# Designing an antibody Fv against a Gammaproteobacteria transposase

Target transposase: MQERKTYTREFKQRAASMVLDDNCSVLDVCASMQVGPTALRRWVDQVRKERQKGQPVPGTKAISEEQRELQQLRAKIKRLETEAEILKKATALLMSDPDRFS

Starting Fv, heavy chain (HC) and light chain (LC), each numbered sequentially: VH: EVQLVQSGAEVKKPGASVKVSCKASGYSLDDASIHWVRQAPGQGLEWIGYINLYFDEATYRRKFQGRVTMTADTSTSTVYMELSSLRSEDTAVYYCARVLYGYSAKGFGYWGQGTLVTVSS VL: DVQVTQSPSSLSASVGDRVTITCRSSQSIISHSGNYLLSWYLHKPGKAPQLLIYEASKRASGVPDRFSGSGSGTDFTLTISSLQPEDFATYYCQQSYGKSATFGQGTKVEIK

Here is the predicted structure of the unmutated complex.
């Protein structure tokens, strides 16, 4: 499926809030609101950064900058692996529900 | 097939900590959350909290705030729940659980076999 | 937090009886897609809980059709249309609204 849409700020914030506030998976929100996983992840990351600005985490100075970057890279690698699996499952789910696209 | 395999039973003294593991088998962990639930003898099911694997962040029921820590090691497909300052009322079977895959599903369809934690003097 | 209250706390029944258990949430638990985020579980000593119903009315895979769920708003019901010997157990409802996942107090279904 290929669908090009313009989304309001309110719609993007609502979709991101389902992931952030309601502990919904990215897959569930994509299916529910008919948005692509790449766009949704971008909106989730943006909203999360906006909520966290100006709030430093005490005690994190114990980790060197190199160790922090390594942790972040390892976490990102695992997220990318998980995203690939989610996209595979989402594609299978969407293809098994033809009423959604007819 | 999704399986959640937990670490073995533990006996602890009051004031100690316990760390229970929950390993996903048959697939890599995904962005779905892993929840922890316990049942003390003669009591009902009690939800403890979850760890969100996409953010590597946990949410705890208020009752456990400050005593519980949940972490994940994605390289081994394992999540951990650590409960500190143990008391006798923490004696329970501890379960990890995962929601069903699919659209809007929020039921816990996959459960670990349970880990008995006994806290006694 | 959302609370769920189950009733009755226990009941006695015979094989073949129709059993009804209720669960009430302290607030609406409807998802963004219009589904009620209420689940039902069967639990026997020494075993992990078994999911029976999710989204208030959908049976989990492998669950016999004698189990059904219904309800809307804040009031939900699990029905066992014809009780079988393996159904004597404790049943829990669970809400999963937002970031919480709280269980009801449980209903023990005992043999009469």
């Amino acid at each position: 499926m290929q669908e090009r849409k313009t989304y309001t700020r309110e719609f993007k914030q609502r979709a991101a809030s389902m992931v952030l506030d309601d502990n919904c998976s990215v897959l569930d929100v994509c299916a529910s609101m008919q948005v692509g996983p790449t766009a949704l992840r971008r909106w989730v990351d943006q909203v999360r950064k906006e909520r966290q600005k100006g709030q430093p985490v005490p005690g994190t100075k114990a980790i060197s900058e190199e160790q922090r970057e390594l942790q972040q890279l390892r976490a990102k690698i695992k997220r990318l692996e998980t995203e690939a699996e989610i996209l595979k499952k989402a594609t299978a789910l969407l293809m098994s529900d033809p009423d959604r696209f007819s | 097939e999704v399986q959640l395999v937990q670490s073995g039973a533990e006996v602890k003294k009051p004031g100690a900590s316990v760390k229970v593991s929950c390993k996903a088998s048959g697939y890599s962990l995904d962005d779905a959350s892993i929840h922890w639930v316990r049942q003390a003898p003669g009591q009902g099911l009690e939800w403890i909290g979850y760890i969100n694997l996409y953010f590597d962040e946990a949410t705890y029921r208020r009752k456990f705030q400050g005593r519980v820590t949940m972490t994940a090691d994605t390289s081994t497909s394992t999540v951990y729940m650590e409960l500190s300052s143990l008391r006798s009322e923490d004696t329970a079977v501890y379960y990890c659980a995962r929601v069903l895959y699919g659209y809007s599903a929020k039921g816990f369809g996959y459960w670990g076999q349970g880990t008995l934690v006994t806290v006694s003097s | 937090d959302v609370q769920v209250t189950q009733s009755p706390s226990s009941l006695s029944a015979s094989v073949g009886d129709r059993v009804t258990i209720t669960c009430r949430s302290s607030q609406s638990i409807i998802s963004h897609s219009g589904n009620y985020l209420l689940s039902w579980y069967l639990h026997k000593p020494g075993k992990a809980p078994q999911l029976l119903i999710y989204e208030a009315s959908k049976r989990a895979s492998g669950v016999p059709d004698r189990f059904s769920g219904s309800g809307s708003g804040t009031d939900f019901t699990l029905t066992i249309s014809s009780l079988q010997p393996e159904d004597f157990a404790t049943y829990y409802c669970q809400q999963s609204y937002g970031k919480s996942a709280t269980f009801g107090q449980g209903t023990k279904v005992e043999i009469k």

All structures and binding effects here are computed, and none is measured.

## The heavy-chain loops

Problem: What does HC F55W, in CDR-H2, do to the starting design?

Solution: The predicted effect is negative, so the start remains the incumbent, the best design so far. Neither version docks reliably, leaving no contacts to explain the difference.

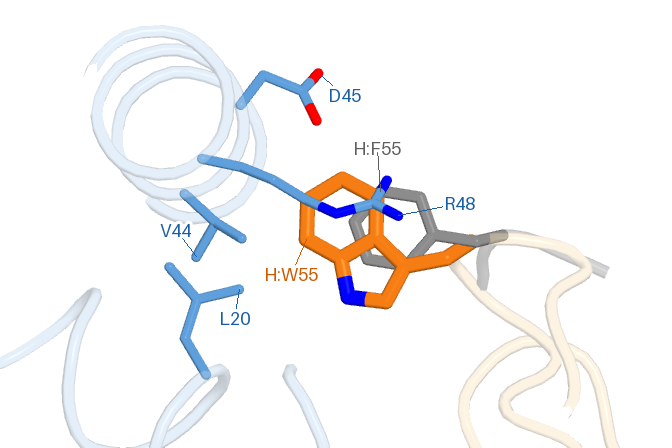
HC F55W near target L20, V44 and R48, with the old side chain gray, the new one orange and target residues blue. Only one of the repeated predictions is pictured each time, with dashes for its possible hydrogen bonds; the text goes by what most predictions agree on, which may be fewer bonds.

Problem: How does HC A32Y+Y103V, spanning CDR-H1 and CDR-H3, fare?

Solution: The pair is expected to enhance affinity and is carried forward. A credible pose emerges: HC Y32 rests against target S25 and D28, hydrogen-bonding to the latter, while HC V103 nestles among target C24, D28, V29 and S32. Neither mutation can be credited alone.

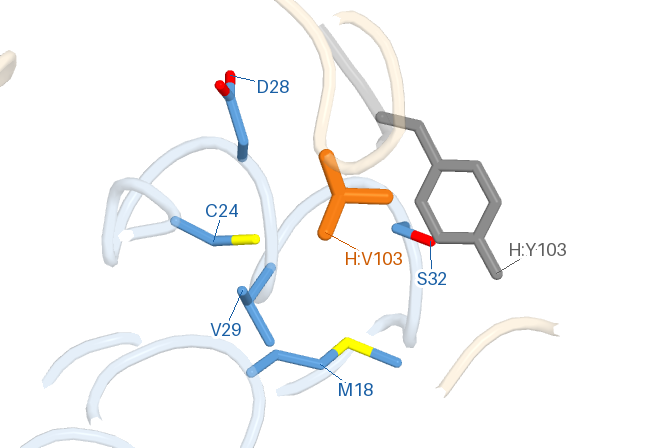
HC Y103V beside target C24, D28, V29 and S32, with the old binder overlaid on the new pose.

Problem: What follows from HC G102R in CDR-H3?

Solution: The predicted effect is strongly negative, and glycine stays. Its backbone hydrogen-bonds to target D28, whereas the arginine variant has no dependable pose. The loop may lack room for a side chain here, even one of complementary charge.

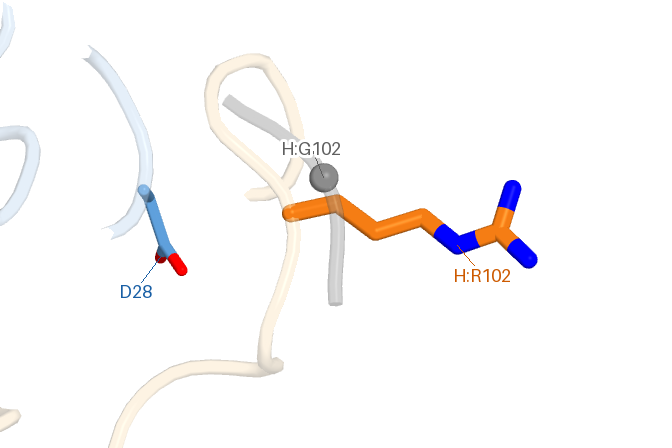
HC G102R beside target D28.

Problem: What about HC V103N, one position along?

Solution: This mutation is expected to reduce affinity sharply and is dropped. Valine lies against target C24, D28, V29 and S32, but with asparagine the docking becomes uncertain. A polar amide probably suits this partly nonpolar patch poorly.

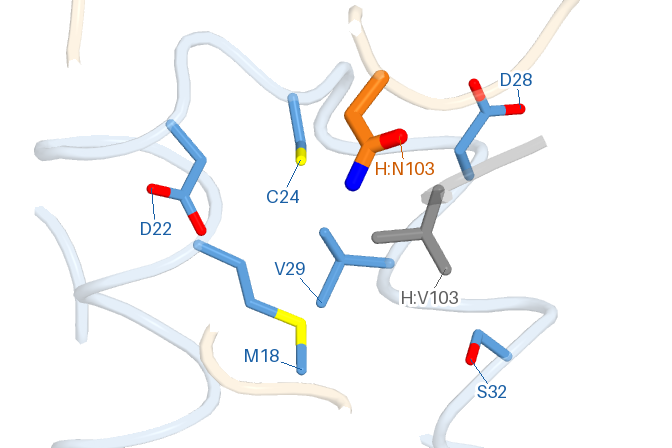
HC V103N overlaid on the earlier pose, near target C24, D28, V29 and S32.

Problem: How does HC F55W behave in the current incumbent?

Solution: Its predicted effect is again negative, so phenylalanine remains. HC F55 touches target V19, L20, V44 and R48. Tryptophan trades target L20 for R41 as the binder shifts, and HC Y54 gains a hydrogen bond to that arginine. The larger ring may displace a better fit.

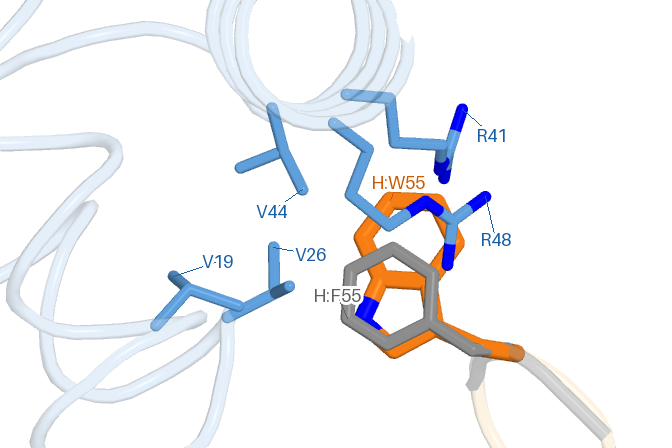
HC F55W in the new pose, among target V19, R41, V44 and R48.

Problem: What happens when HC F55G removes that side chain?

Solution: Glycine is expected to reduce affinity and is not kept. No reliable pose remains, plausibly because nothing covers the hydrophobic target residues V19, L20 and V44.

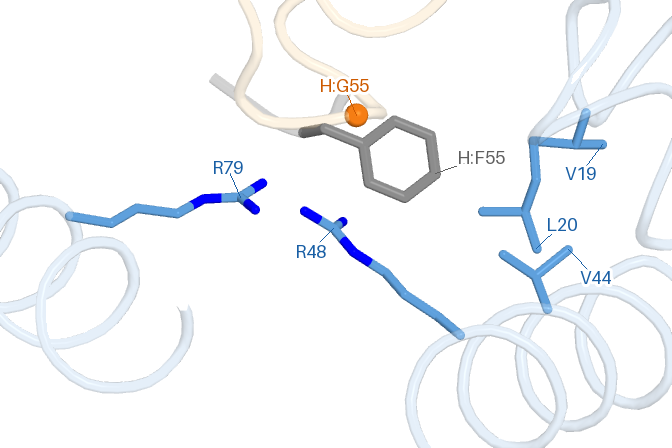
HC F55G overlaid on the earlier pose, near target V19, L20, V44 and R48.

## CDR-L3 and the heavy-chain contacts

Problem: What comes of HC V103E + LC K99R, in the two CDR3 loops?

Solution: The predicted effect is negative, and the incumbent stands. Beforehand, HC V103 covers the patch around target C24, and LC K99 only grazes target L20 and D21. The variant cannot be placed with confidence. Glutamate might repel target D28, but this round does not separate the mutations.

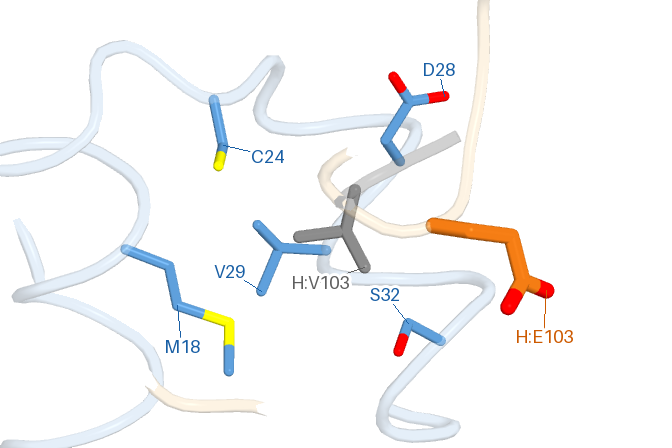
HC V103E overlaid on the earlier pose, near target C24, D28 and V29.

Problem: How does HC F55Q+K106M, in CDR-H2 and CDR-H3, compare?

Solution: Together they are expected to reduce affinity, and both are discarded. The pose becomes uncertain once HC F55, which covers target V19 and L20, and HC K106, which hydrogen-bonds to the backbone of target D22, are replaced. Either loss could be responsible.

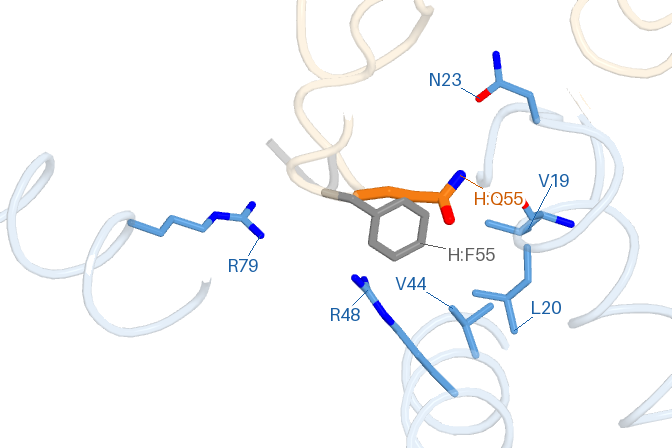
HC F55Q overlaid on the earlier pose, near target V19, L20, V44 and R48.

Problem: What is the effect of HC Y54F in CDR-H2?

Solution: The prediction is strongly negative, so tyrosine is retained. It leans on target V26 and R41, while the phenylalanine variant has no trustworthy pose. The hydroxyl may suit the polar surroundings of that arginine, though the incumbent shows no hydrogen bond there to explain so large a loss.

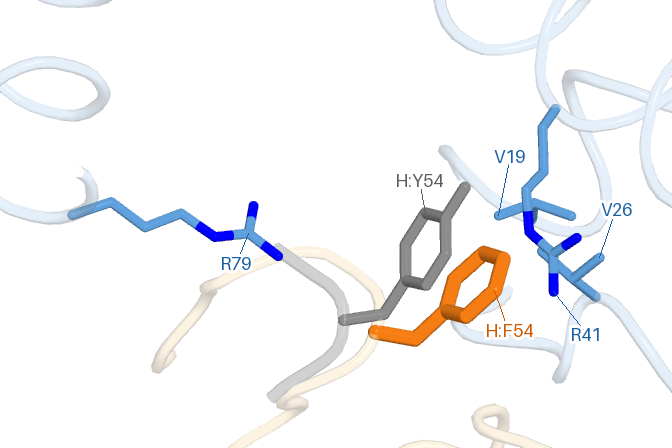
HC Y54F overlaid on the earlier pose, near target V19, V26 and R41.

## CDR-L1 and CDR-H2

Problem: What does LC H32F do in CDR-L1?

Solution: It is expected to reduce affinity greatly, and histidine stays. LC H32 sits against target S17 and M18, but phenylalanine leaves the docking unresolved. With target D21 and D22 nearby, the site may need a ring capable of hydrogen bonding.

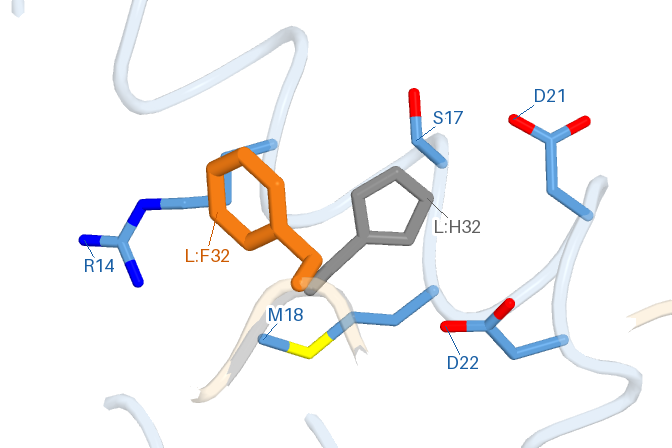
LC H32F overlaid on the earlier pose, near target S17, M18, D21 and D22.

Problem: Where does HC F55L, in CDR-H2, lead?

Solution: The predicted effect is positive, making this the new incumbent. Leucine keeps target V19, L20 and R48, gives up V44, and adds a hydrogen bond from its own backbone to R48. In the shifted pose, HC Y54 reaches target V19 and LC H32 leaves target S17. A smaller hydrophobic side chain may let the loop settle more snugly.

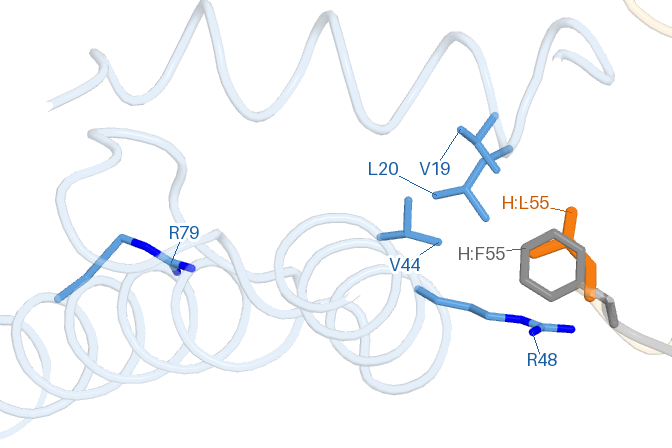
HC F55L among target V19, L20, V44 and R48.

Problem: How does the design respond to LC S33F in CDR-L1?

Solution: The mutation is expected to enhance affinity and joins the incumbent. Serine makes no lasting contact, whereas phenylalanine meets target M18, S32 and M33 as the pose adjusts. Aromatic rings pair well with methionines, which likely accounts for the gain.

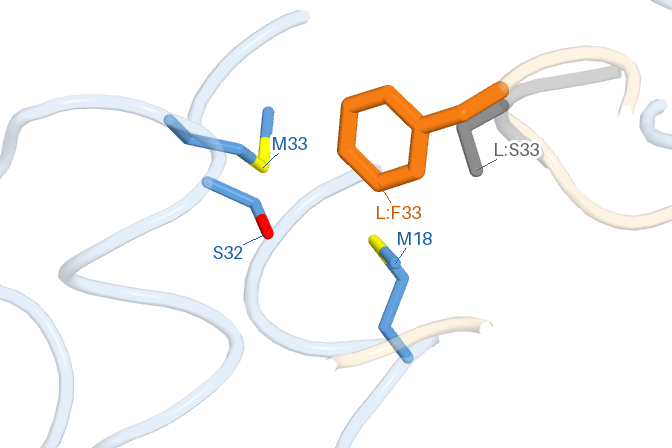
LC S33F in the new pose, beside target M18, S32 and M33.

Problem: What results from HC L55Y in CDR-H2?

Solution: A large negative effect is predicted, so leucine holds its place. Tyrosine keeps target L20 and R48 and picks up V44, but loses V19 and the backbone hydrogen bond to R48. HC Y54 also parts from target V19 and V26, suggesting that the bulkier ring unseats its neighbor.

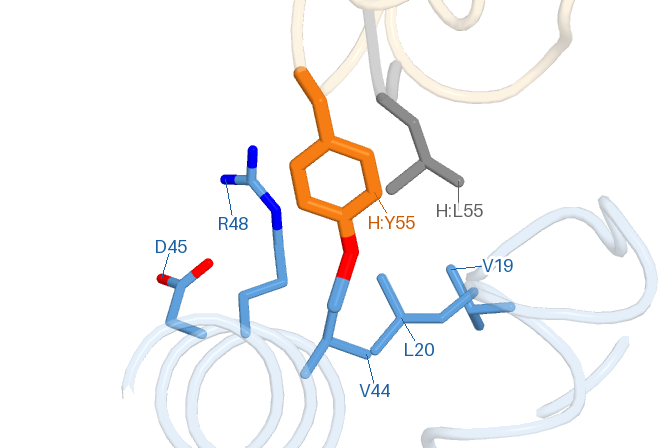
HC L55Y among target V19, L20, V44 and R48.

## The light-chain loops and CDR-H3

Problem: How does LC G98R, in CDR-L3, turn out?

Solution: The predicted effect is roughly neutral, and the incumbent is unchanged. Glycine only brushes target D21, D22 and N23. Arginine forms a salt bridge with target D22, and the shifted pose lets HC K106 hydrogen-bond to the backbone of target N23. The cost of desolvating and ordering arginine may cancel these gains.

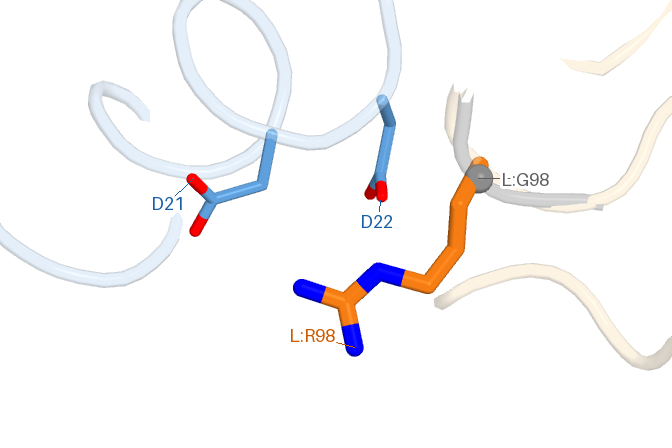
LC G98R in the new pose, beside target D21 and D22.

Problem: What does LC F33H+G34A change in CDR-L1?

Solution: The pair is expected to reduce affinity and is set aside. As the binder moves, histidine keeps target M18 and hydrogen-bonds to S32 but loses M33. LC position 34 swaps a faint contact with target I86 for one with A90. Reduced methionine coverage is a plausible cause, although neither mutation is tested alone.

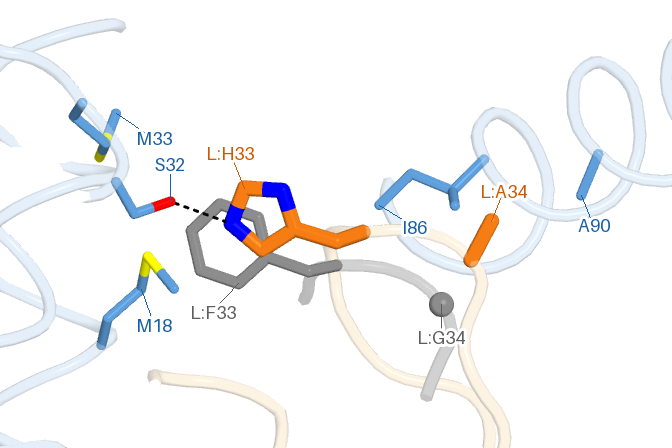
LC F33H+G34A near target M18, S32, M33, I86 and A90.

Problem: How does HC V103L fare in CDR-H3?

Solution: Its predicted effect is negative, and valine stays. In the incumbent, valine touches target C24, D28 and S32. Leucine adds V29 but shifts the pose, so the longer side chain may fit less well despite reaching more of the target.

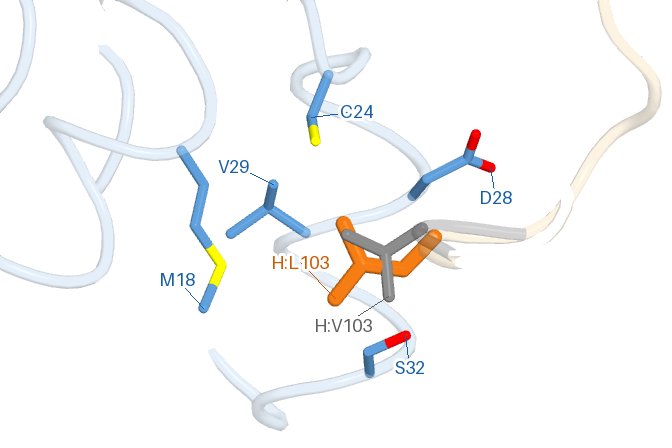
HC V103L among target C24, D28, V29 and S32.

## The whole interface

The best design carries HC A32Y+F55L+Y103V and LC S33F. It has a confidently modelled interface and is expected to bind far better than the start.

Its sequence: VH: EVQLVQSGAEVKKPGASVKVSCKASGYSLDDYSIHWVRQAPGQGLEWIGYINLYLDEATYRRKFQGRVTMTADTSTSTVYMELSSLRSEDTAVYYCARVLYGVSAKGFGYWGQGTLVTVSS VL: DVQVTQSPSSLSASVGDRVTITCRSSQSIISHFGNYLLSWYLHKPGKAPQLLIYEASKRASGVPDRFSGSGSGTDFTLTISSLQPEDFATYYCQQSYGKSATFGQGTKVEIK

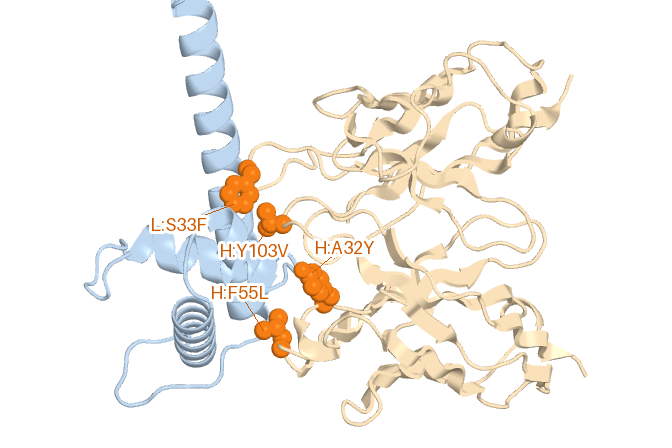
The final complex, with the target pale blue, the binder pale orange and side chains that differ from the start as orange spheres.

The predictions favor hydrophobic side chains of well-matched size: leucine at HC 55 against target V19, L20 and R48, valine at HC 103 against target C24, D28 and S32, and phenylalanine at LC 33 against target M18 and M33. They also favor tyrosine at HC 54, beside target V19, V26 and R41.

Hydrogen bonds complete the modelled interface. Target D28 pairs with HC Y32 and the HC G102 backbone, target D22 with LC H32 and HC K106, and the target L20 backbone with LC K99. HC S33 and N52, neither of them varied, bond to target N23.

The predictions argue against aromatic rings or glycine at HC 55, polar or longer side chains at HC 103, arginine at HC 102, and phenylalanine in place of the polar rings of HC Y54 or LC H32.